The starting design was a nanobody seated against a helical face of its target, an NTP pyrophosphohydrolase MazG-like domain-containing protein.

Target sequence: MRISEFQEMIREIYYHKDKKRGVEKTFFWFVEEVGELAEALRKNDRKALEEEFADVLAWLASLANLVGVDLEEAAKKKYPGVCPYCGKKPCECEE

Starting nanobody: EVQLLESGGGEVQPGGSLRLSCAASGFTFSLHTMSWYRQAPGKQREWVSVILLFGITFYAESVKGRFTISRDNAKNTLYLQMSSLRAEDTAVYYCAKLKKTPRRLSGDDDYYWGQGTLVTVKP

Every structure and binding outcome described here was computed, and none was measured. Residues are numbered sequentially along each chain, not by an antibody scheme.

In CDR1, T28 and L31 met target E39, while H32 and the backbone of T33 hydrogen-bonded to target E32. The binder's W47, V50, L52 and F58 gathered around target F28. In CDR3, L98, T101 and S106 lay against target W29, and R103 reached target Y14, D18, W59 and S62.

The first step changed R to W at position 103, and predicted binding improved. The arginine had rested against target Y14 and W59, with a salt bridge to D18 and a hydrogen bond to S62, whereas the tryptophan found no lasting partner. However, binder R104 gained contacts with target Y14 and K17, and binder K100 paired with target E52. The benefit may therefore have come from a rearranged loop more than from the new ring. The edit was kept.

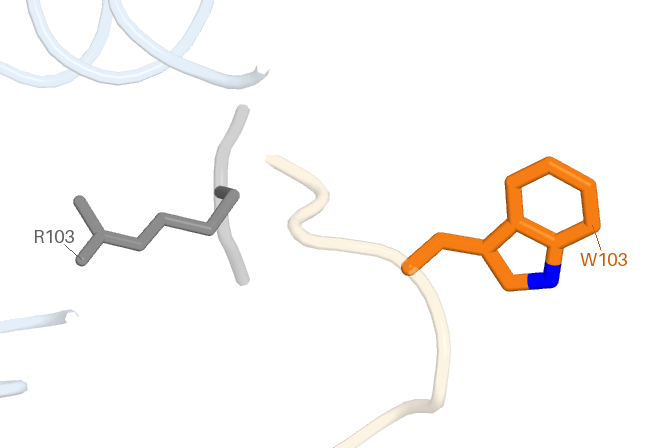
R to W at position 103, with the old binder laid onto the new pose, the old side chain gray and the new orange; target residues, blue in close-ups, are too distant to appear. Each close-up shows one of several predicted models, with close polar atoms joined by dashes; a bond that most other predictions lack is treated as absent in the text.

Changing L to M at position 98, in CDR3, improved predicted binding. Leucine had touched target W29 and E32, and methionine reached F28 as well, plausibly because its longer, unbranched chain could bend between the aromatic rings. Binder Y111 also settled against target W29. Binder K100 lost a salt bridge to target E36, while binder R104 moved clear of the like charge of target R21. M98 was carried forward.

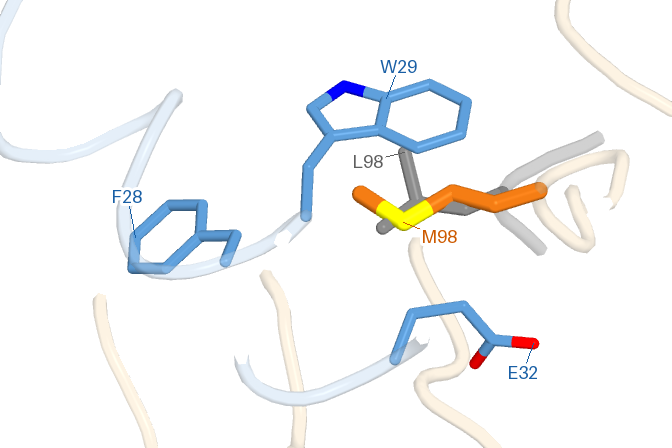
L to M at position 98, with target F28, W29 and E32.

With L to T at position 105, also in CDR3, predicted binding was essentially unchanged. Both side chains only grazed target K17, so a smaller, more polar residue apparently had little packing to lose. The best design so far retained leucine.

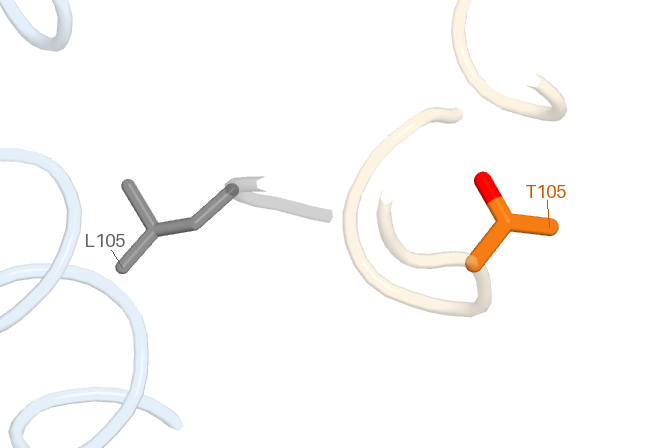
L to T at position 105, with the old binder laid onto the new pose and no target residue near enough to draw.

The next step, K to R at position 99, left predicted binding about where it was. The edit preserved the positive charge at a CDR3 position that merely brushed target W29 before and after. Binder H32 lost its packing against target E36 and binder R104 drew near target R21 again, without an evident net cost. The edit was not kept.

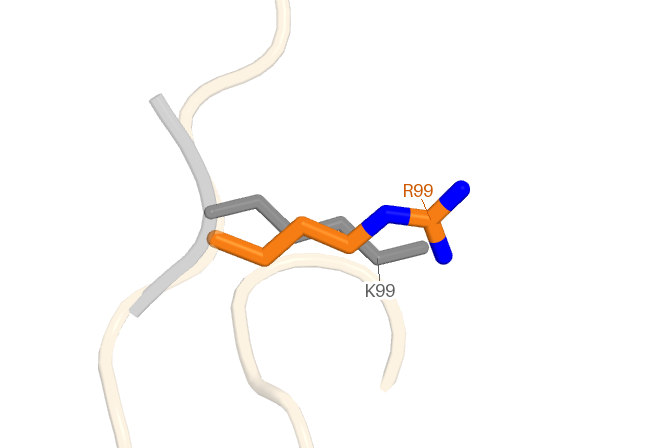
K to R at position 99, with no target residue near enough to draw.

Together, T to Q at position 28 and M to W at position 98 reduced predicted binding. In CDR1, glutamine gave up threonine's hydrogen bond to target E39 and only skimmed E39 and R42. Tryptophan met the same target residues as methionine, but binder W47 lost contact with target K25, even as binder W103 gained a hydrogen bond to target D18. The missing CDR1 bond or crowding by the rigid ring could have been responsible, and both edits were dropped.

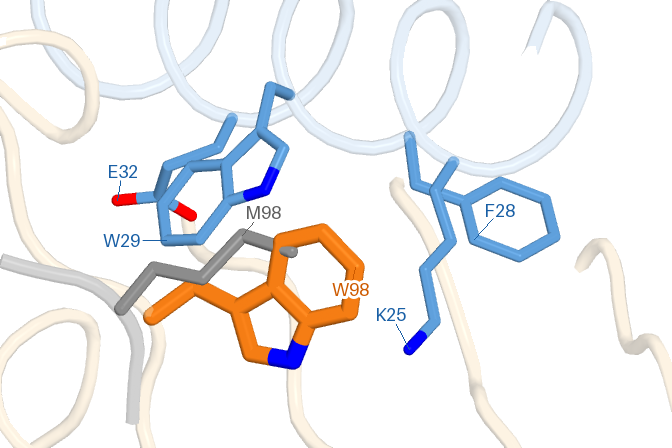
M to W at position 98, with target K25, F28, W29 and E32.

An edit of L to D at position 105 improved predicted binding. Like leucine, aspartate made only slight contact with target K17, though binder P102 now rested on target W29. Direct contacts explain little here. Target K17, K20 and R21 form a positive patch nearby, and a negative side chain can be attracted without touching, which would also fit the lack of effect from neutral threonine. D105 joined W103 and M98 in the best design so far.

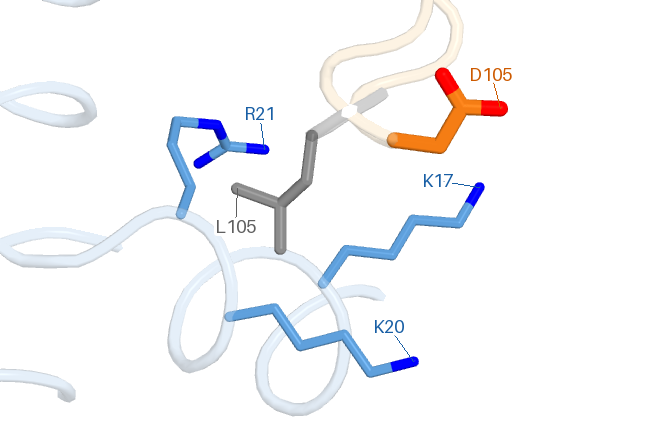
L to D at position 105, with target K17, K20 and R21.

After Y to L at position 111, near the end of CDR3, predicted binding was reduced. Leucine still lay against target W29, so no lost contact accounts for the result. A flat aromatic ring may simply match the tryptophan surface better than a branched aliphatic chain does. Tyrosine stayed.

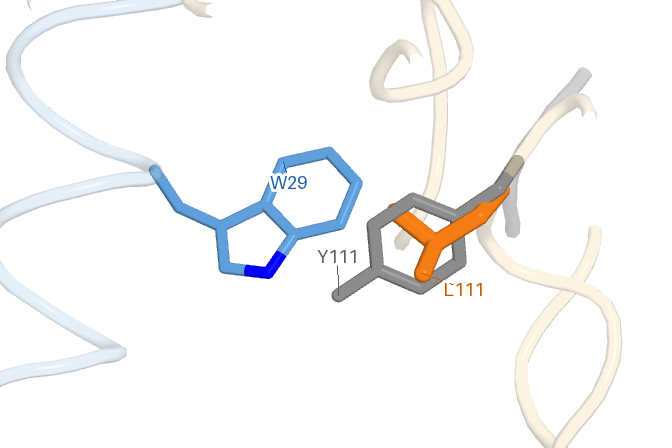
Y to L at position 111, with target W29.

Pairing V to T at position 50 with Y to L at position 111 also reduced predicted binding. In CDR2, threonine kept valine's contact with target F28 but brought a hydroxyl to a nonpolar patch. This time L111 had no stable contact. Binder P102 left target W29 and binder H32 left target E36 and E39, although binder L53 and F54 closed on target V31. Since the edit at 111 was unfavorable alone, threonine's share is uncertain. Neither was retained.

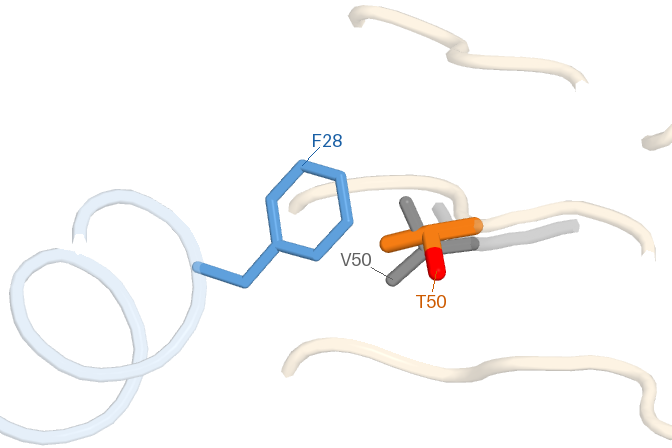
V to T at position 50, with target F28.

The step from R to Y at position 104 reduced predicted binding. By now this CDR3 arginine occupied the site first held by R103. It lay against target Y14, K17 and W59, formed a salt bridge with D18, and made a hydrogen bond to S62 and a backbone one to R21. Tyrosine scarcely reached K17. Binder W103 moved against target Y14, A58 and W59, but aromatic packing apparently could not replace the charged and polar bonds. Arginine remained.

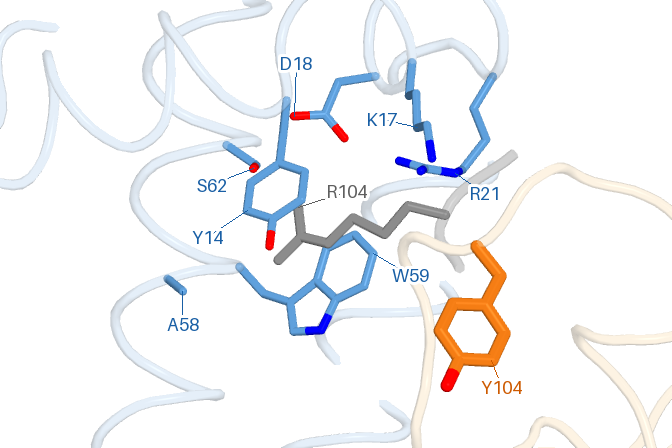
R to Y at position 104, with target Y14, K17, D18, R21, A58, W59 and S62.

Reverting M to L at position 98 reduced predicted binding. Leucine held on to target W29 and E32 but fell short of F28. Binder P102 and Y111 also came away from target W29, and binder W47 from target K25, losses that a new salt bridge from binder K100 to target D55 did not appear to offset. Methionine, which seemed to support its neighbors' packing as well as its own, was retained.

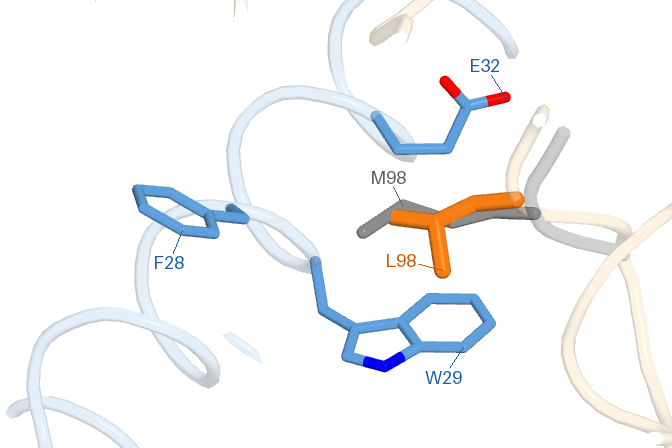
M to L at position 98, with target F28, W29 and E32.

When P to L at position 102 was combined with R to K at position 104, predicted binding was reduced. Leucine lost proline's contact with target W29, and lysine only brushed target K17 and R21 in place of arginine's network. Lysine is positive too, but lacks the flat guanidinium group that can stack on rings while donating hydrogen bonds. Removing proline may also have loosened CDR3. The effects could not be separated, and the pair was set aside.

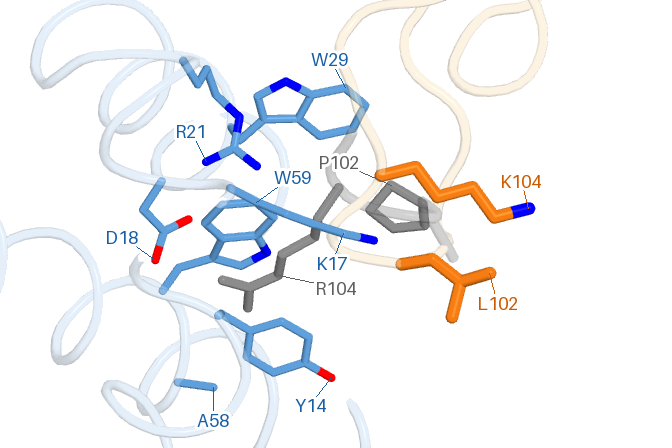
R to K at position 104 and P to L at position 102, with target Y14, K17, D18, R21, W29, A58 and W59.

In CDR1, H to S at position 32 made no appreciable difference to predicted binding. Histidine had hydrogen-bonded to target E32 and E39 and leaned on E32 and E36, while serine hardly met E32. The contacts do not explain this tolerance, though polar bonds at a surface often gain little over bonds to water. The best design so far kept histidine.

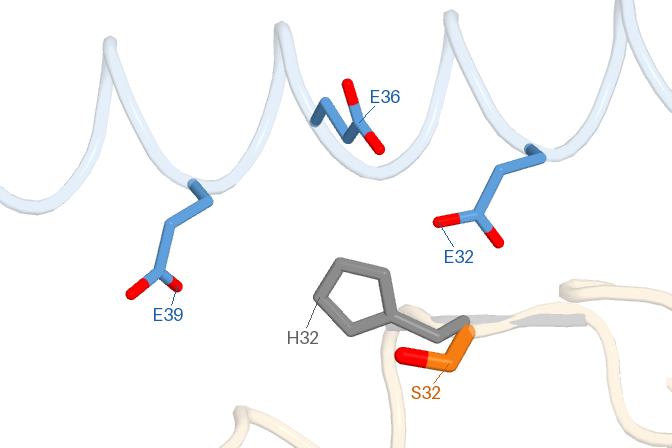
H to S at position 32, with target E32, E36 and E39.

Two CDR2 edits, L to D at position 53 and F to H at position 58, together reduced predicted binding. Leucine had lightly touched target V31, V34 and G35, and aspartate grazed only V31. Histidine kept phenylalanine's contact with target F28 but not with E24. Binder L52 lost target F27, while binder F54 gained target V31. Added polarity probably suited this largely hydrophobic patch poorly, though neither edit was tested alone. Both were discarded.

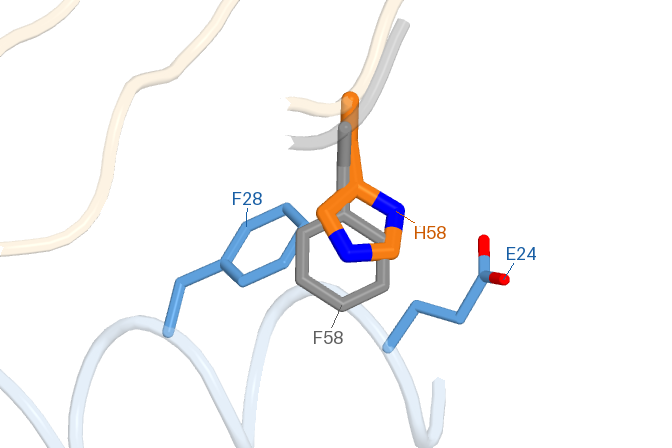
F to H at position 58, with target E24 and F28.

Changing R to G at position 104 reduced predicted binding. With no side chain, the position lost its network around target D18 and made only glancing contact with K17. Binder W103 took up target Y14 and D18, and binder T28 hydrogen-bonded to target R42. As with tyrosine at 104, the neighboring tryptophan seemed an incomplete substitute, and arginine stayed.

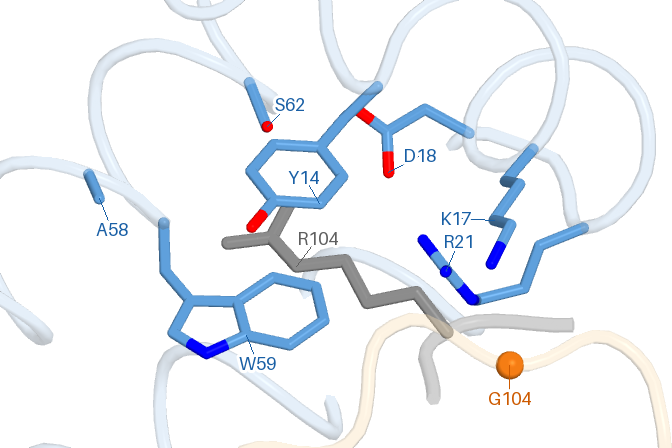
R to G at position 104, with target Y14, K17, D18, R21, A58, W59 and S62.

With M to Y at position 98 and R to D at position 104, predicted binding was greatly reduced. Tyrosine still met target F28, W29 and E32, but aspartate kept only a faint touch on K17, leaving target Y14, D18 and A58 to binder W103. A negative residue cannot replace arginine's pairing with target D18 and may be repelled by it. The ring at 98 could have added to the cost. Neither edit was kept.

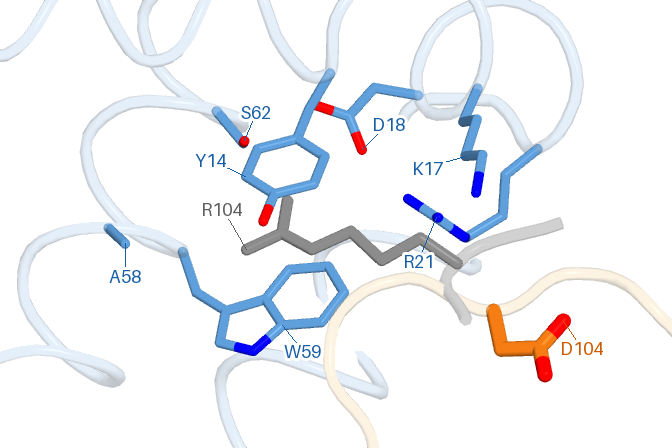
R to D at position 104, with target Y14, K17, D18, R21, A58, W59 and S62.

A step combining T to Y at position 33 with L to I at position 52 sharply reduced predicted binding. In CDR1, threonine had sat against target E32 and made a backbone hydrogen bond to it, while the CDR2 leucine had covered target F27, F28 and V31. The variant could not be placed reliably on the target, so its contacts are unknown. A bulky ring at so close an approach, or isoleucine's different branching, might have spoiled the fit. Both edits were dropped.

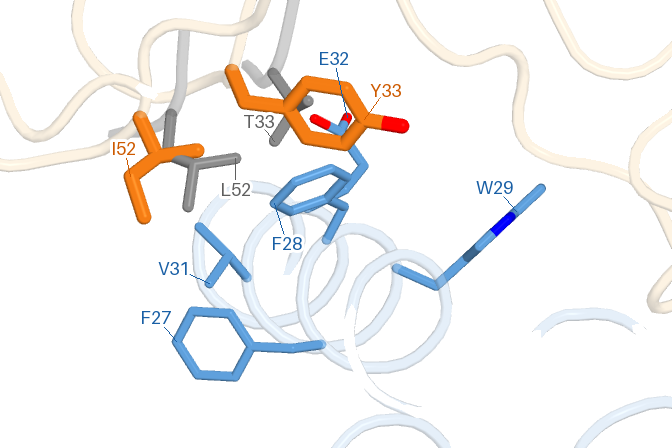
T to Y at position 33 and L to I at position 52, with target F27, F28, W29, V31 and E32.

A step combining L to F at position 52 with W to R at position 103 improved predicted binding. Phenylalanine covered target F27, F28 and V31 as leucine had, perhaps more fully with its broad ring, and binder L31 gained contact with target R42. The restored R103 kept tryptophan's backbone hydrogen bond to target K17 and left its original site to binder R104. Tryptophan was thus dispensable in this setting, although neither edit can be credited alone. Both were carried forward.

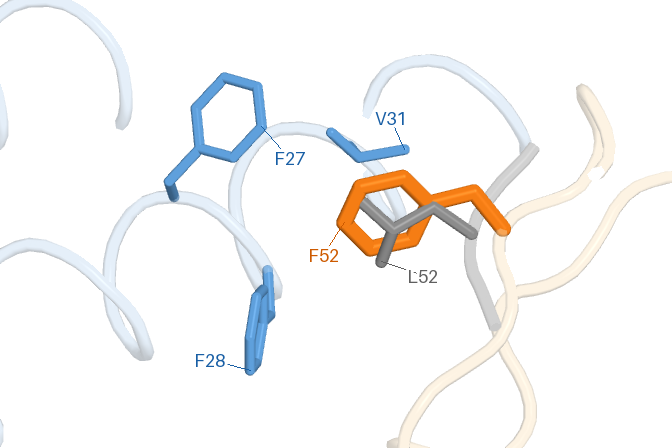
L to F at position 52, with target F27, F28 and V31.

After H to S at position 32 and M to L at position 98 were made together, predicted binding was much reduced. Histidine had engaged target E32, E36 and E39, and methionine target F28, W29 and E32, but the variant gave no trustworthy pose to compare. In an earlier design, the serine alone had been tolerated and the leucine alone had cost less. Weakening both loops around target E32 may have removed support that one could lend the other. The pair was not adopted.

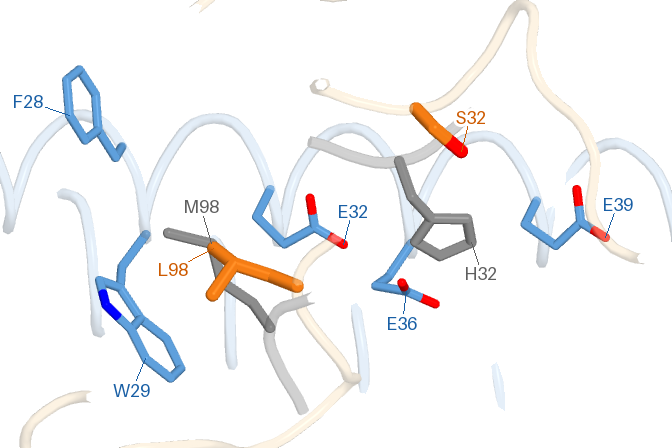
M to L at position 98 and H to S at position 32, with target F28, W29, E32, E36 and E39.

The best design overall differed from the start by L to F at position 52, L to M at position 98 and L to D at position 105, with position 103 back at arginine. Its predicted binding was greatly improved over the start, and its interface was modelled with confidence.

Final nanobody: EVQLLESGGGEVQPGGSLRLSCAASGFTFSLHTMSWYRQAPGKQREWVSVIFLFGITFYAESVKGRFTISRDNAKNTLYLQMSSLRAEDTAVYYCAKMKKTPRRDSGDDDYYWGQGTLVTVKP

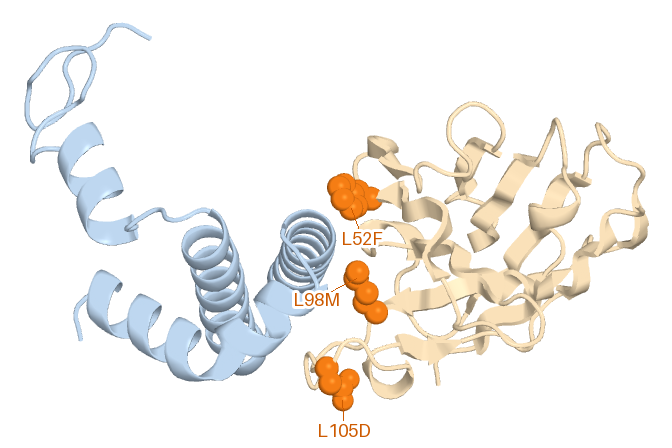
The whole final complex, with the target pale blue, the binder pale orange and the side chains that differ from the start as orange spheres.

Against this target, the predictions favor close nonpolar cover over the target's F27, F28, W29 and V31. On the binder, that meant flexible methionine at 98, an aromatic ring at 111, and a hydrophobic cluster of W47, V50, F52 and F58, with P102 alongside. They also favor arginine at binder position 104, where it could pair with target D18 while lying against target Y14 and W59, and a negative residue at 105 near the target's basic patch. The target's acidic E32, E36, E39 and E52 were met by the binder's polar T28, H32 and T33 and its positive K97 and K100.

The predictions argue against replacing binder R104 or placing leucine at 98 or 111. Bulky rings at 33 or 98 and more polar residues in CDR2 also look best avoided, though that evidence came only from paired edits. Binder position 99 tolerated arginine and position 32 tolerated serine, but serine at 32 together with leucine at 98 was strongly disfavored.